Side-chain preferences of a minibinder against a PEP-CTERM sorting domain-containing protein

A phenylalanine in a loop, flanked by methionine, glutamine and proline, is the most distinctive residue of the site considered here. The target is a PEP-CTERM sorting domain-containing protein from Gammaproteobacteria, and the site runs from this loop across neighbouring strands bearing threonines, aspartates and further hydrophobic residues. All structures and binding outcomes described below are computed, and none has been measured.

Target sequence: MKTRRTTTTLFCAGLFWLFGFSAQAATVAYEDVRFLEDYGWFTDPFQVSEAGTYTATLTDMQFPAPFLELAMTVTTSTQKLGLEEYSGFFDFEATPGTQYYLNVFYHADHIPELNQHLGLAGFDIRRVDGVDDVTAVPLPGAGLLMGSALVAFAGISRRKRLPA

Starting sequence of the 82-residue minibinder: QSDFEDFLKKVEKIAENGDDDDPEIKAAAKRFLKNVRQILAASAKSRKERRKAIKNKRKFAKENSKEMLKLLKKFLKKKKSQ

Predicted complex (target, then binder):
């Protein structure tokens, strides 16, 4: 049994991959966990490789402390597809070829021990697995209508892919 | 690339090597990594599973703040001195 191998790392991501990369690959349109300092905002463009329903998830990890303000929206150039504050999620429909934007607004709290304003937040846009799409599609106007977004997924913006 | 990635690498070493003077910090590092990995690897099978993951993320912050804050403080000091 070979010890560490790039195959091991590939196996974790590849397991994900093996199930449908070619046609129905699970698509991570955006994924990041980062420290945010002071206050500000940022926008990251993304597109999707498969049409379908996507869930955008915002998480205030409350480390080192809760944010004073934290909000995430997903937009196109002309539409707002959803908004979440602090922690939560919303669904939207997305198609390839459309340019979407993740927009984040934040104000981190003061951390006395660090003498800094700092918080940690997670941002995640993933395709909902189509296995249950029949049951999810009839979701009664849960605000999950949408139709836009995408992934430039190749790198999953944040990869700790060290050991290959 | 981000400070969080670099911090995460440091936390990984502490969780695996067990080289810390404070065993509570080693335990906190392991819990922190477990929770972060769940966040990064969460499968979007359904909205129910994503909601569950969000709740787990919130709980993780409350349970590990003091020990992880010590690690974060050391990390930030070293980054600043570089």
């Amino acid at each position: 049994m070979k010890t560490r191998r790039t195959t091991t790392t590939l196996f974790c991501a590849g397991l994900f991959w093996l199930f449908g990369f070619s046609a129905q690959a699970a698509t991570v349109a955006y994924e990041d966990v980062r420290f945010l300092e002071d206050y500000g905002w940022f926008t990251d463009p993304f597109q999707v490789s498969e049409a379908g329903t996507y869930t955008a998830t915002l998480t205030d990890m409350q480390f080192p402390a809760p944010f004073l303000e934290l909000a995430m929206t997903v937009t196109t150039s002309t539409q707002k597809l959803g908004l979440e504050e602090y922690s939560g999620f919303f669904d939207f429909e997305a198609t390839p070829g459309t340019q979407y934007y993740l927009n984040v607004f934040y104000h981190a709290d003061h951390i006395p021990e660090l003498n800094q304003h700092l918080g940690l937040a997670g941002f995640d846009i993933r395709r909902v697995d189509g296995v249950d799409d029949v049951t999810a599609v009839p979701l009664p106007g849960a605000g999950l209508l949408m139709g836009s977004a995408l992934v430039a997924f190749a790198g999953i913006s944040r990869r700790k892919r060290l050991p290959a | 690339q981000s400070d969080f990635e670099d911090f995460l690498k440091k936390v990984e070493k502490i969780a695996e090597n067990g080289d810390d003077d404070d065993p509570e910090i080693k335990a906190a590092a392991k819990r922190f990594l477990k929770n972060v990995r769940q966040i990064l690897a969460a499968s979007a099978k359904s909205r129910k599973e994503r909601r569950k993951a969000i709740k787990n993320k919130r709980k993780f912050a409350k349970e590990n703040s003091k020990e992880m804050l010590k690690l974060l403080k050391k990390f930030l000091k070293k980054k600043k001195s570089q």

The binder's third helix supplies most of the starting interface. Its early, largely basic stretch lies on the strands, while its later leucines meet the target's Phe63 loop and Leu114. The first helix rests against target Phe35, and the second touches target Met61 and Phe63. Each mutant is made from, and compared with, the best design so far, called the incumbent.

Introducing K57R is predicted to raise binding to the target. In the third helix, binder Lys57 packs against and hydrogen-bonds to Thr59 on a target strand. Arginine keeps the packing and the positive charge but gives up the hydrogen bond, so its own contacts do not explain the gain. The benefit may come from the accompanying shift in pose, which lets binder Ser43 hydrogen-bond to target Asp124 and binder Arg50 pair with target Asp132. K57R is carried forward.

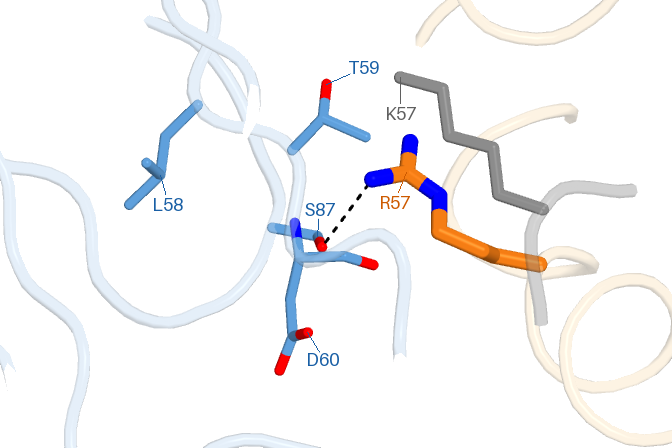
K57R beside target Leu58, Thr59, Asp60 and Ser87, with the old side chain in gray, the new one in orange and the target's residues in blue. In every panel, a dashed line is a polar contact in that particular model; the text follows the consensus of the predictions, so the two can differ.

The predicted outcome of A61F for engagement of the target is an improvement. Binder Ala61, a turn further along the helix, touches only target Gln62, whereas phenylalanine reaches target Met61, Phe63 and Leu120. The pose adjusts, and binder Phe7 and Phe32 leave Phe63 while binder Ile39 leaves Met61. In exchange, binder Arg50 forms a salt bridge with target Asp91, Ile54 packs on target Thr57, and Arg57 reaches target Met61. A single large ring probably covers this hydrophobic patch better than the side chains that previously shared it. The incumbent now carries K57R+A61F.

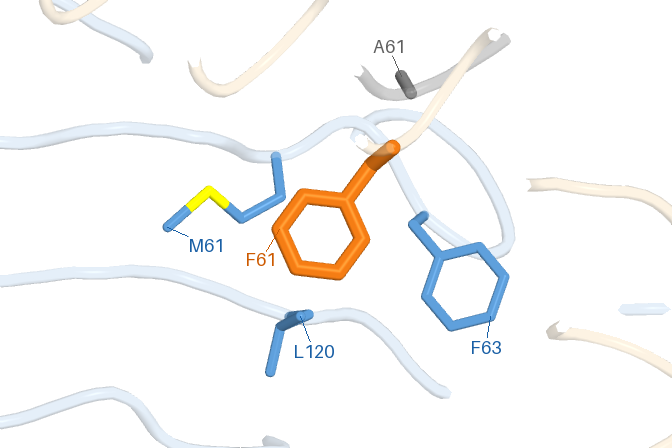
A61F with target Met61, Phe63 and Leu120.

Introduced into this binder, R50Y is a large setback for predicted binding. Binder Arg50, early in the third helix, packs on target Thr55 and Phe89, hydrogen-bonds to Thr55 and pairs with Asp91. Tyrosine keeps Phe89 but turns toward target Thr57, hydrogen-bonding to Thr59 and the backbone of Leu58. Although binder Arg47 takes over the salt bridge and Asp3 gains target Phe35, the shifted pose separates binder Leu69 from target Pro64. The new hydrogen bonds apparently cannot replace the fit of a flexible cation between Thr55 and Asp91.

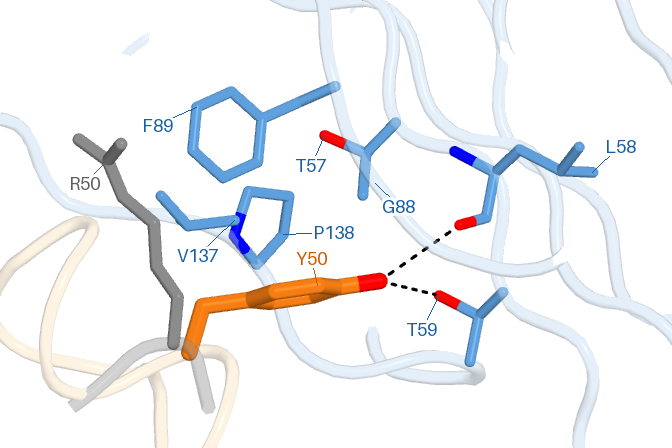
R50Y with target Thr57, Leu58, Thr59, Gly88, Phe89, Val137 and Pro138.

For M68W, the binding outlook is likely neutral. Binder Met68, in the third helix, packs on target Phe63, and the larger tryptophan finds no additional partner. As the pose moves, binder Arg50 loses its salt bridge with target Asp91 and Ile54 loses target Ser87. The position seems to tolerate extra bulk without rewarding it, and that salt bridge alone appears not to be decisive. The incumbent keeps its methionine.

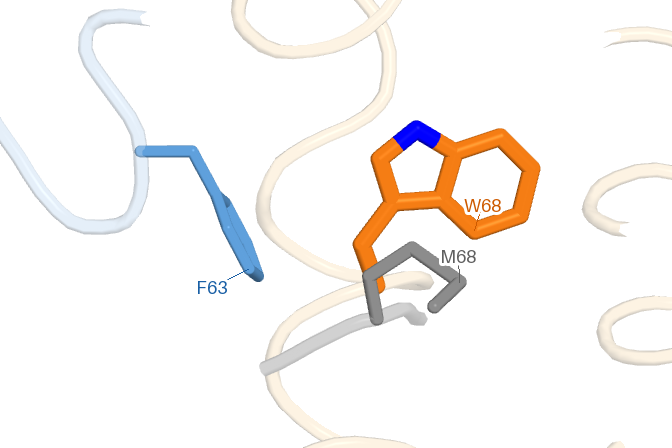
M68W with target Phe63.

With F4V, predicted binding comes out far weaker than for the incumbent. Binder Phe4, in the first helix, lies against target Val33, Phe35 and Leu120. In a shifted pose, valine still touches Val33 and Phe35 and adds Arg34, but it falls short of Leu120. A small branched side chain presumably buries much less of this nonpolar strand surface than a broad ring, even while touching much the same residues.

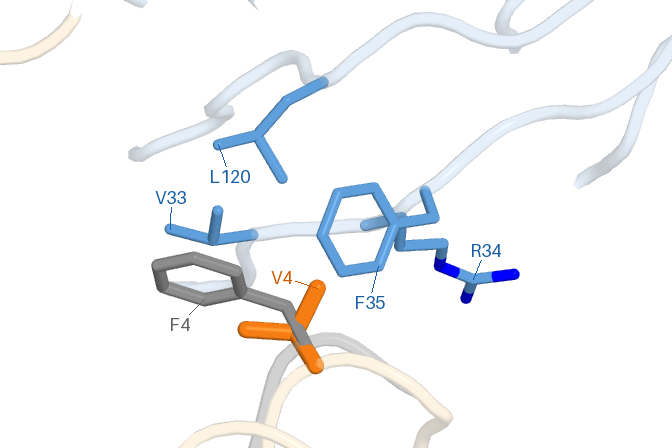
F4V with target Val33, Arg34, Phe35 and Leu120.

The F61P variant is likely to bind the target less avidly than the incumbent. Where binder Phe61 covers target Met61, Phe63 and Leu120, proline makes no lasting contact, and its lack of a backbone amide hydrogen may also strain the helix. Binder Phe7 and Phe32 return to Phe63, and Val36 meets Met61. Meanwhile the binder's Arg50, Ile54 and Arg57 lose the contacts they acquired with A61F, suggesting that the ring helps to seat the whole helix.

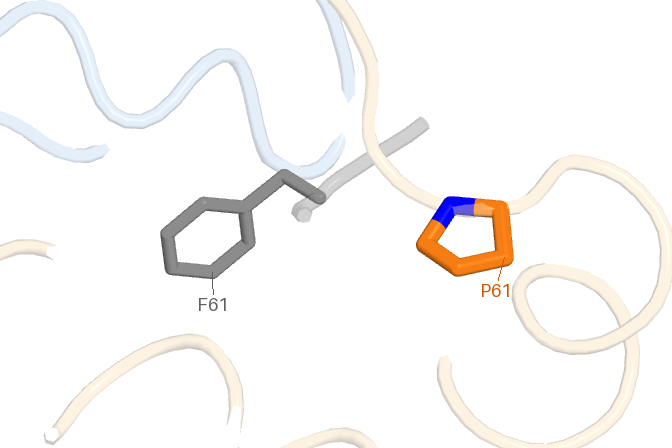
F61P, with no target residue near enough to be drawn.

Introducing L69Y is expected to lower binding to the target. Binder Leu69, late in the third helix, packs on target Pro64 and on Glu113 and Leu114 of a target helix. Tyrosine keeps these partners and adds a hydrogen bond to Glu113. However, the pose changes, and binder Arg50 loses its polar links to target Thr55 and Asp91 while Ile54 leaves target Ser87. New contacts from binder Asp3 to target Phe35 and from Arg47 to target Asp91 do not compensate. The larger ring may be accommodated only by disturbing the fit elsewhere.

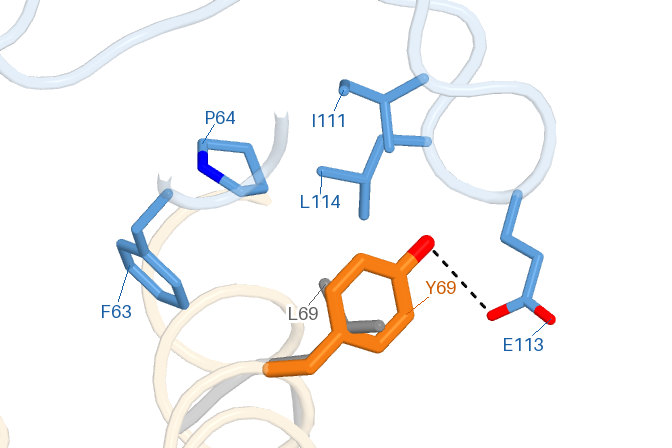
L69Y with target Phe63, Pro64, Ile111, Glu113 and Leu114.

The computed outcome of F61I for target engagement is a loss. Isoleucine retains the phenylalanine's contact with target Phe63 but misses Met61 and Leu120. As with proline, binder Phe7, Phe32 and Val36 move onto the loop, while on the target's strands binder Arg50 loses its bonds to Thr55 and Asp91, and Ile54 leaves Thr57. Hydrophobicity alone therefore seems insufficient at this position without the reach and flat face of the ring.

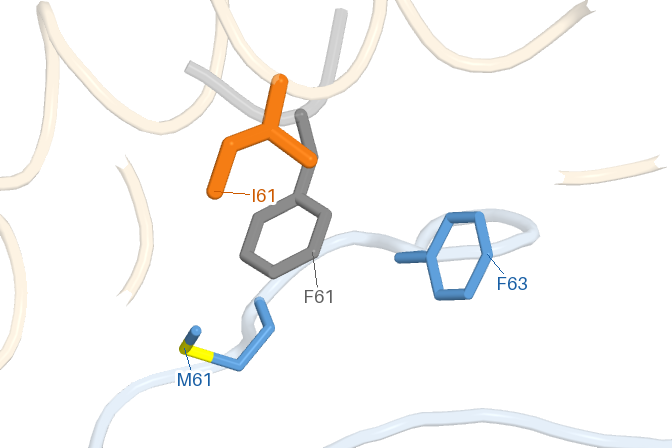
F61I with target Met61 and Phe63.

In this binder, R57Q is predicted to be a severe setback for binding. In the incumbent's pose, binder Arg57 packs on target Thr59 and Met61, hydrogen-bonds to Thr59 and forms a salt bridge with Asp124. The shorter, neutral glutamine holds only Met61, through packing and a hydrogen bond to its backbone. Binder Leu40 moves from target Val33 to Trp17, and Arg50 loses its bonds to target Thr55 and Asp91. Polarity is probably no substitute here for length and positive charge.

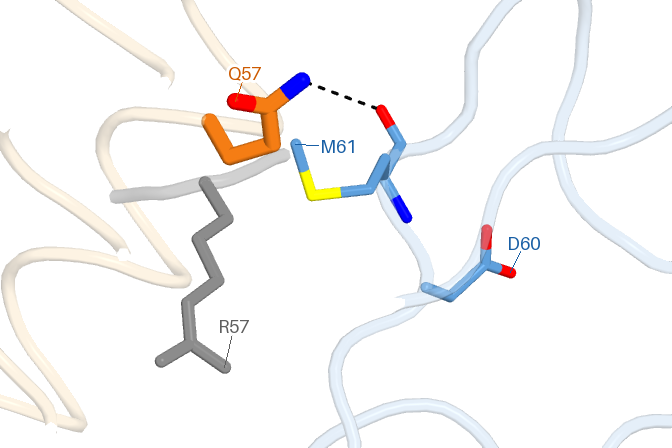
R57Q with target Asp60 and Met61.

The binding outlook for R57H is likely to be strongly negative. Histidine packs on target Met61 but keeps neither of arginine's links to Thr59 and Asp124. The displacement again spreads, with binder Leu40 leaving target Val33 and Arg50 leaving target Phe89 and Asp91. Since histidine is short and mostly uncharged near neutral pH, the result is consistent with a need for a long cation.

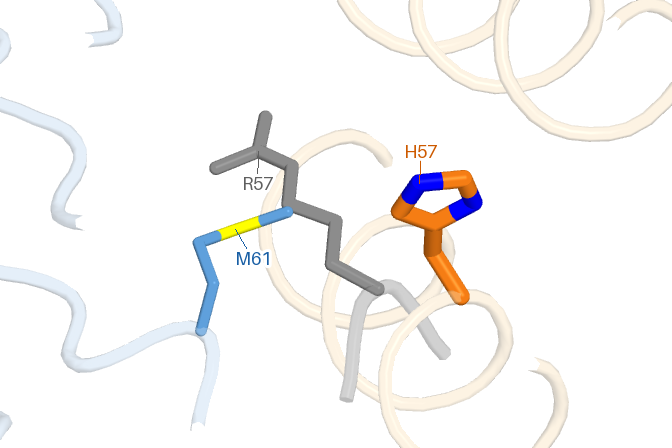
R57H with target Met61.

With F4H, modelled binding is much weaker than for the incumbent. The imidazole has no persistent contact with the target, forfeiting the phenylalanine's hold on Val33, Phe35 and Leu120. Binder Leu76 picks up target Gln116 in the altered pose, to little apparent benefit. An aromatic ring that is smaller and polar seems poorly suited to this hydrophobic surface.

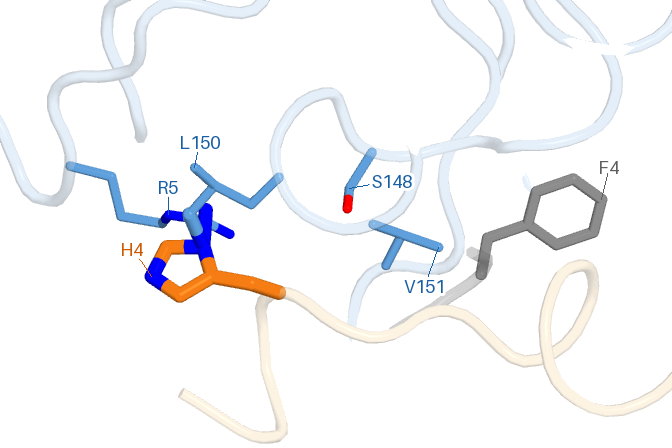
F4H with target Arg5, Ser148, Leu150 and Val151.

The A41V variant is likely to bind about as well as the incumbent. Binder Ala41, in the second helix, only grazes target Arg126, and valine merely brushes Arg126 and Glu31. The pose shifts, bringing binder Asp3 onto target Phe35 and taking Ile54 off target Ser87 and Leu69 off target Pro64. At this charged margin of the site, a slightly larger nonpolar group probably has little to bury. The replacement is not carried forward.

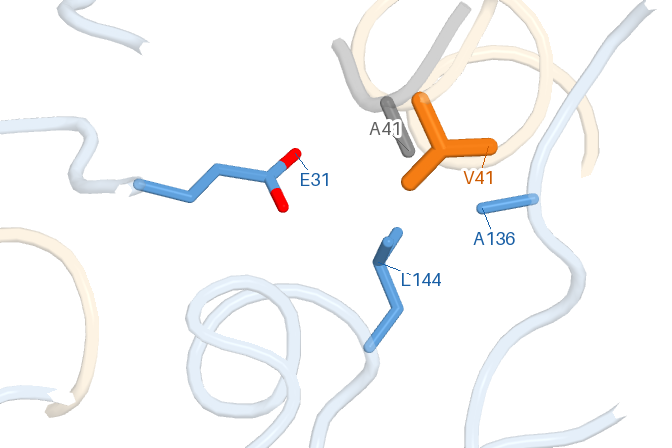
A41V with target Glu31, Ala136 and Leu144.

Introducing L69W is predicted to weaken binding. Tryptophan keeps the leucine's packing on target Pro64, Glu113 and Leu114 and extends to Ile111, while binder Asp3 gains target Phe35. Yet the nearby binder residues Leu72 and Lys73 both lose target Leu114 as the pose changes. Like tyrosine, tryptophan appears to improve its own contacts at the expense of those made by the rest of the helix.

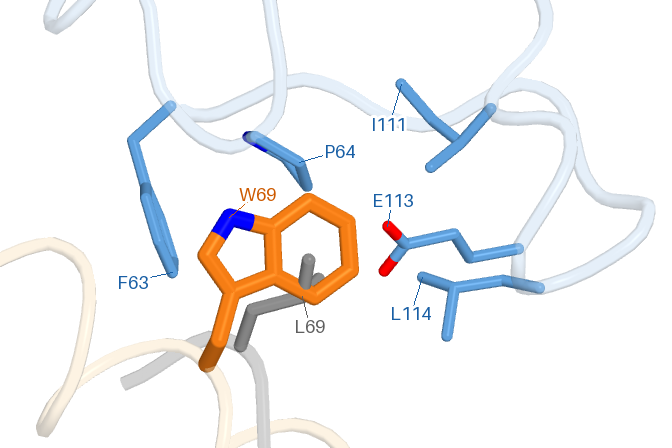
L69W with target Phe63, Pro64, Ile111, Glu113 and Leu114.

The expected outcome of F4I for engagement of the target is a large loss. Of the phenylalanine's partners on the target, isoleucine retains Phe35 and loses Val33 and Leu120, and the shift also takes binder Leu69 off target Pro64. Valine, histidine and isoleucine all fail to reach Leu120, which suggests that this position needs a side chain both large and nonpolar.

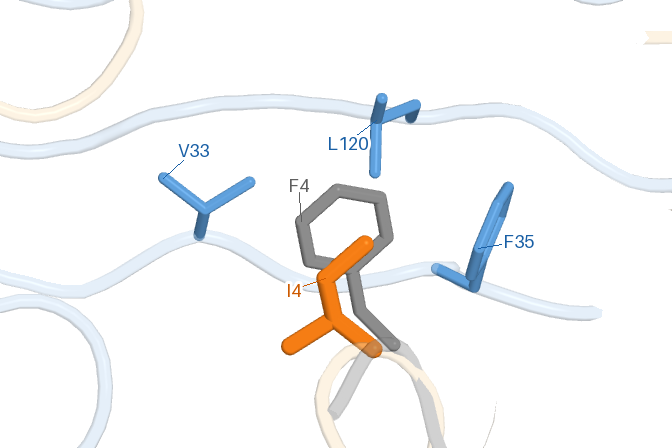
F4I with target Val33, Phe35 and Leu120.

Introduced into the incumbent, R57A is a major setback for computed binding. Alanine keeps none of the arginine's contacts with target Thr59, Met61 and Asp124. In the rearranged complex, binder Arg50 leaves target Thr55 and pairs with Asp124, Arg47 takes its place on Thr55, and Leu40 loses target Val33. Supplying Asp124 with another arginine does not rescue the design, so the placement of the charge probably matters as well as its presence.

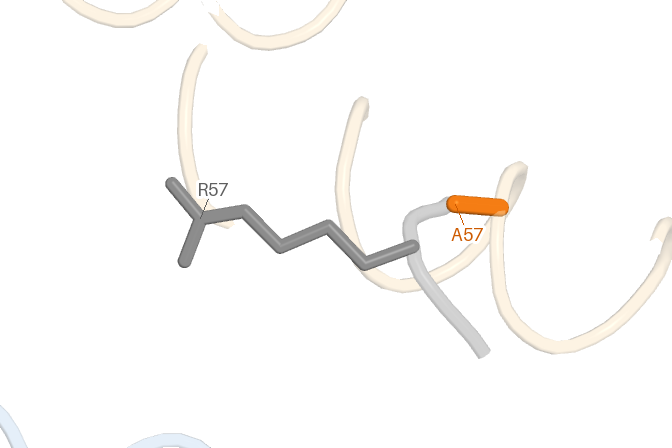
R57A, with no target residue close enough to be shown.

For F61N, the predicted binding outlook is strongly negative. The asparagine mutant yields no reliable pose, so its contacts cannot be described. A small polar amide would plausibly be a poor replacement for the ring that covers target Met61, Phe63 and Leu120, but this rests on general chemistry alone.

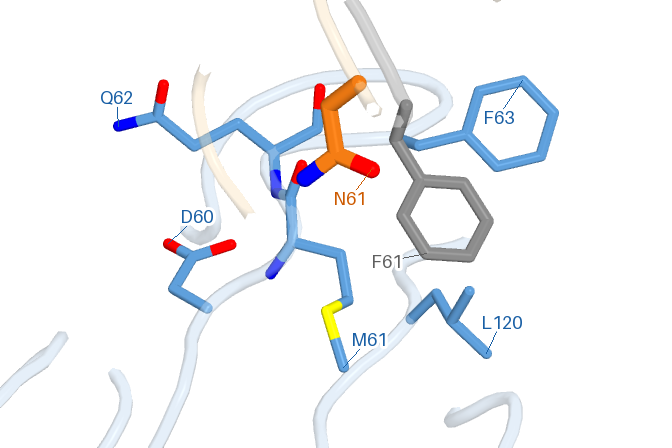
F61N laid onto the incumbent's pose, with target Asp60, Met61, Gln62, Phe63 and Leu120.

The best design overall is K57R+A61F, which has a confidently modelled interface and is predicted to bind far better than the starting design.

Final sequence: QSDFEDFLKKVEKIAENGDDDDPEIKAAAKRFLKNVRQILAASAKSRKERRKAIKNRRKFFKENSKEMLKLLKKFLKKKKSQ

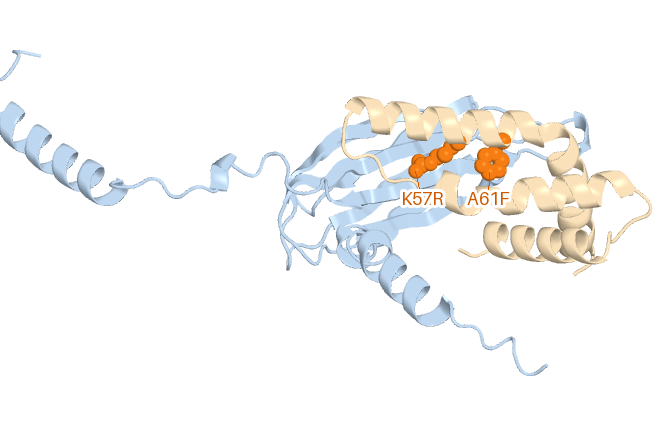
The whole final complex, with the target in pale blue, the binder in pale orange and the side chains that differ from the start as orange spheres.

The predictions favor a binder that covers the target's hydrophobic surface with phenylalanines at positions 4 and 61, the first on target Val33 and Phe35, the second on Met61 and Phe63, and both reaching Leu120. Along the strands they favor long cations, with binder Arg57 spanning target Thr59, Met61 and Asp124, and binder Arg50 lying among target Thr55, Phe89 and Asp91. Near target Pro64 and Leu114 they favor a compact leucine at position 69, alongside binder Leu72 and Leu76, whose packing is untested by replacement. Positions 41 and 68 accept the larger residues tried without predicted gain. The changes to avoid are smaller or polar residues at 4 and 61, shorter neutral residues at 57, tyrosine at 50, and bulky aromatics at 69, even when these add contacts of their own.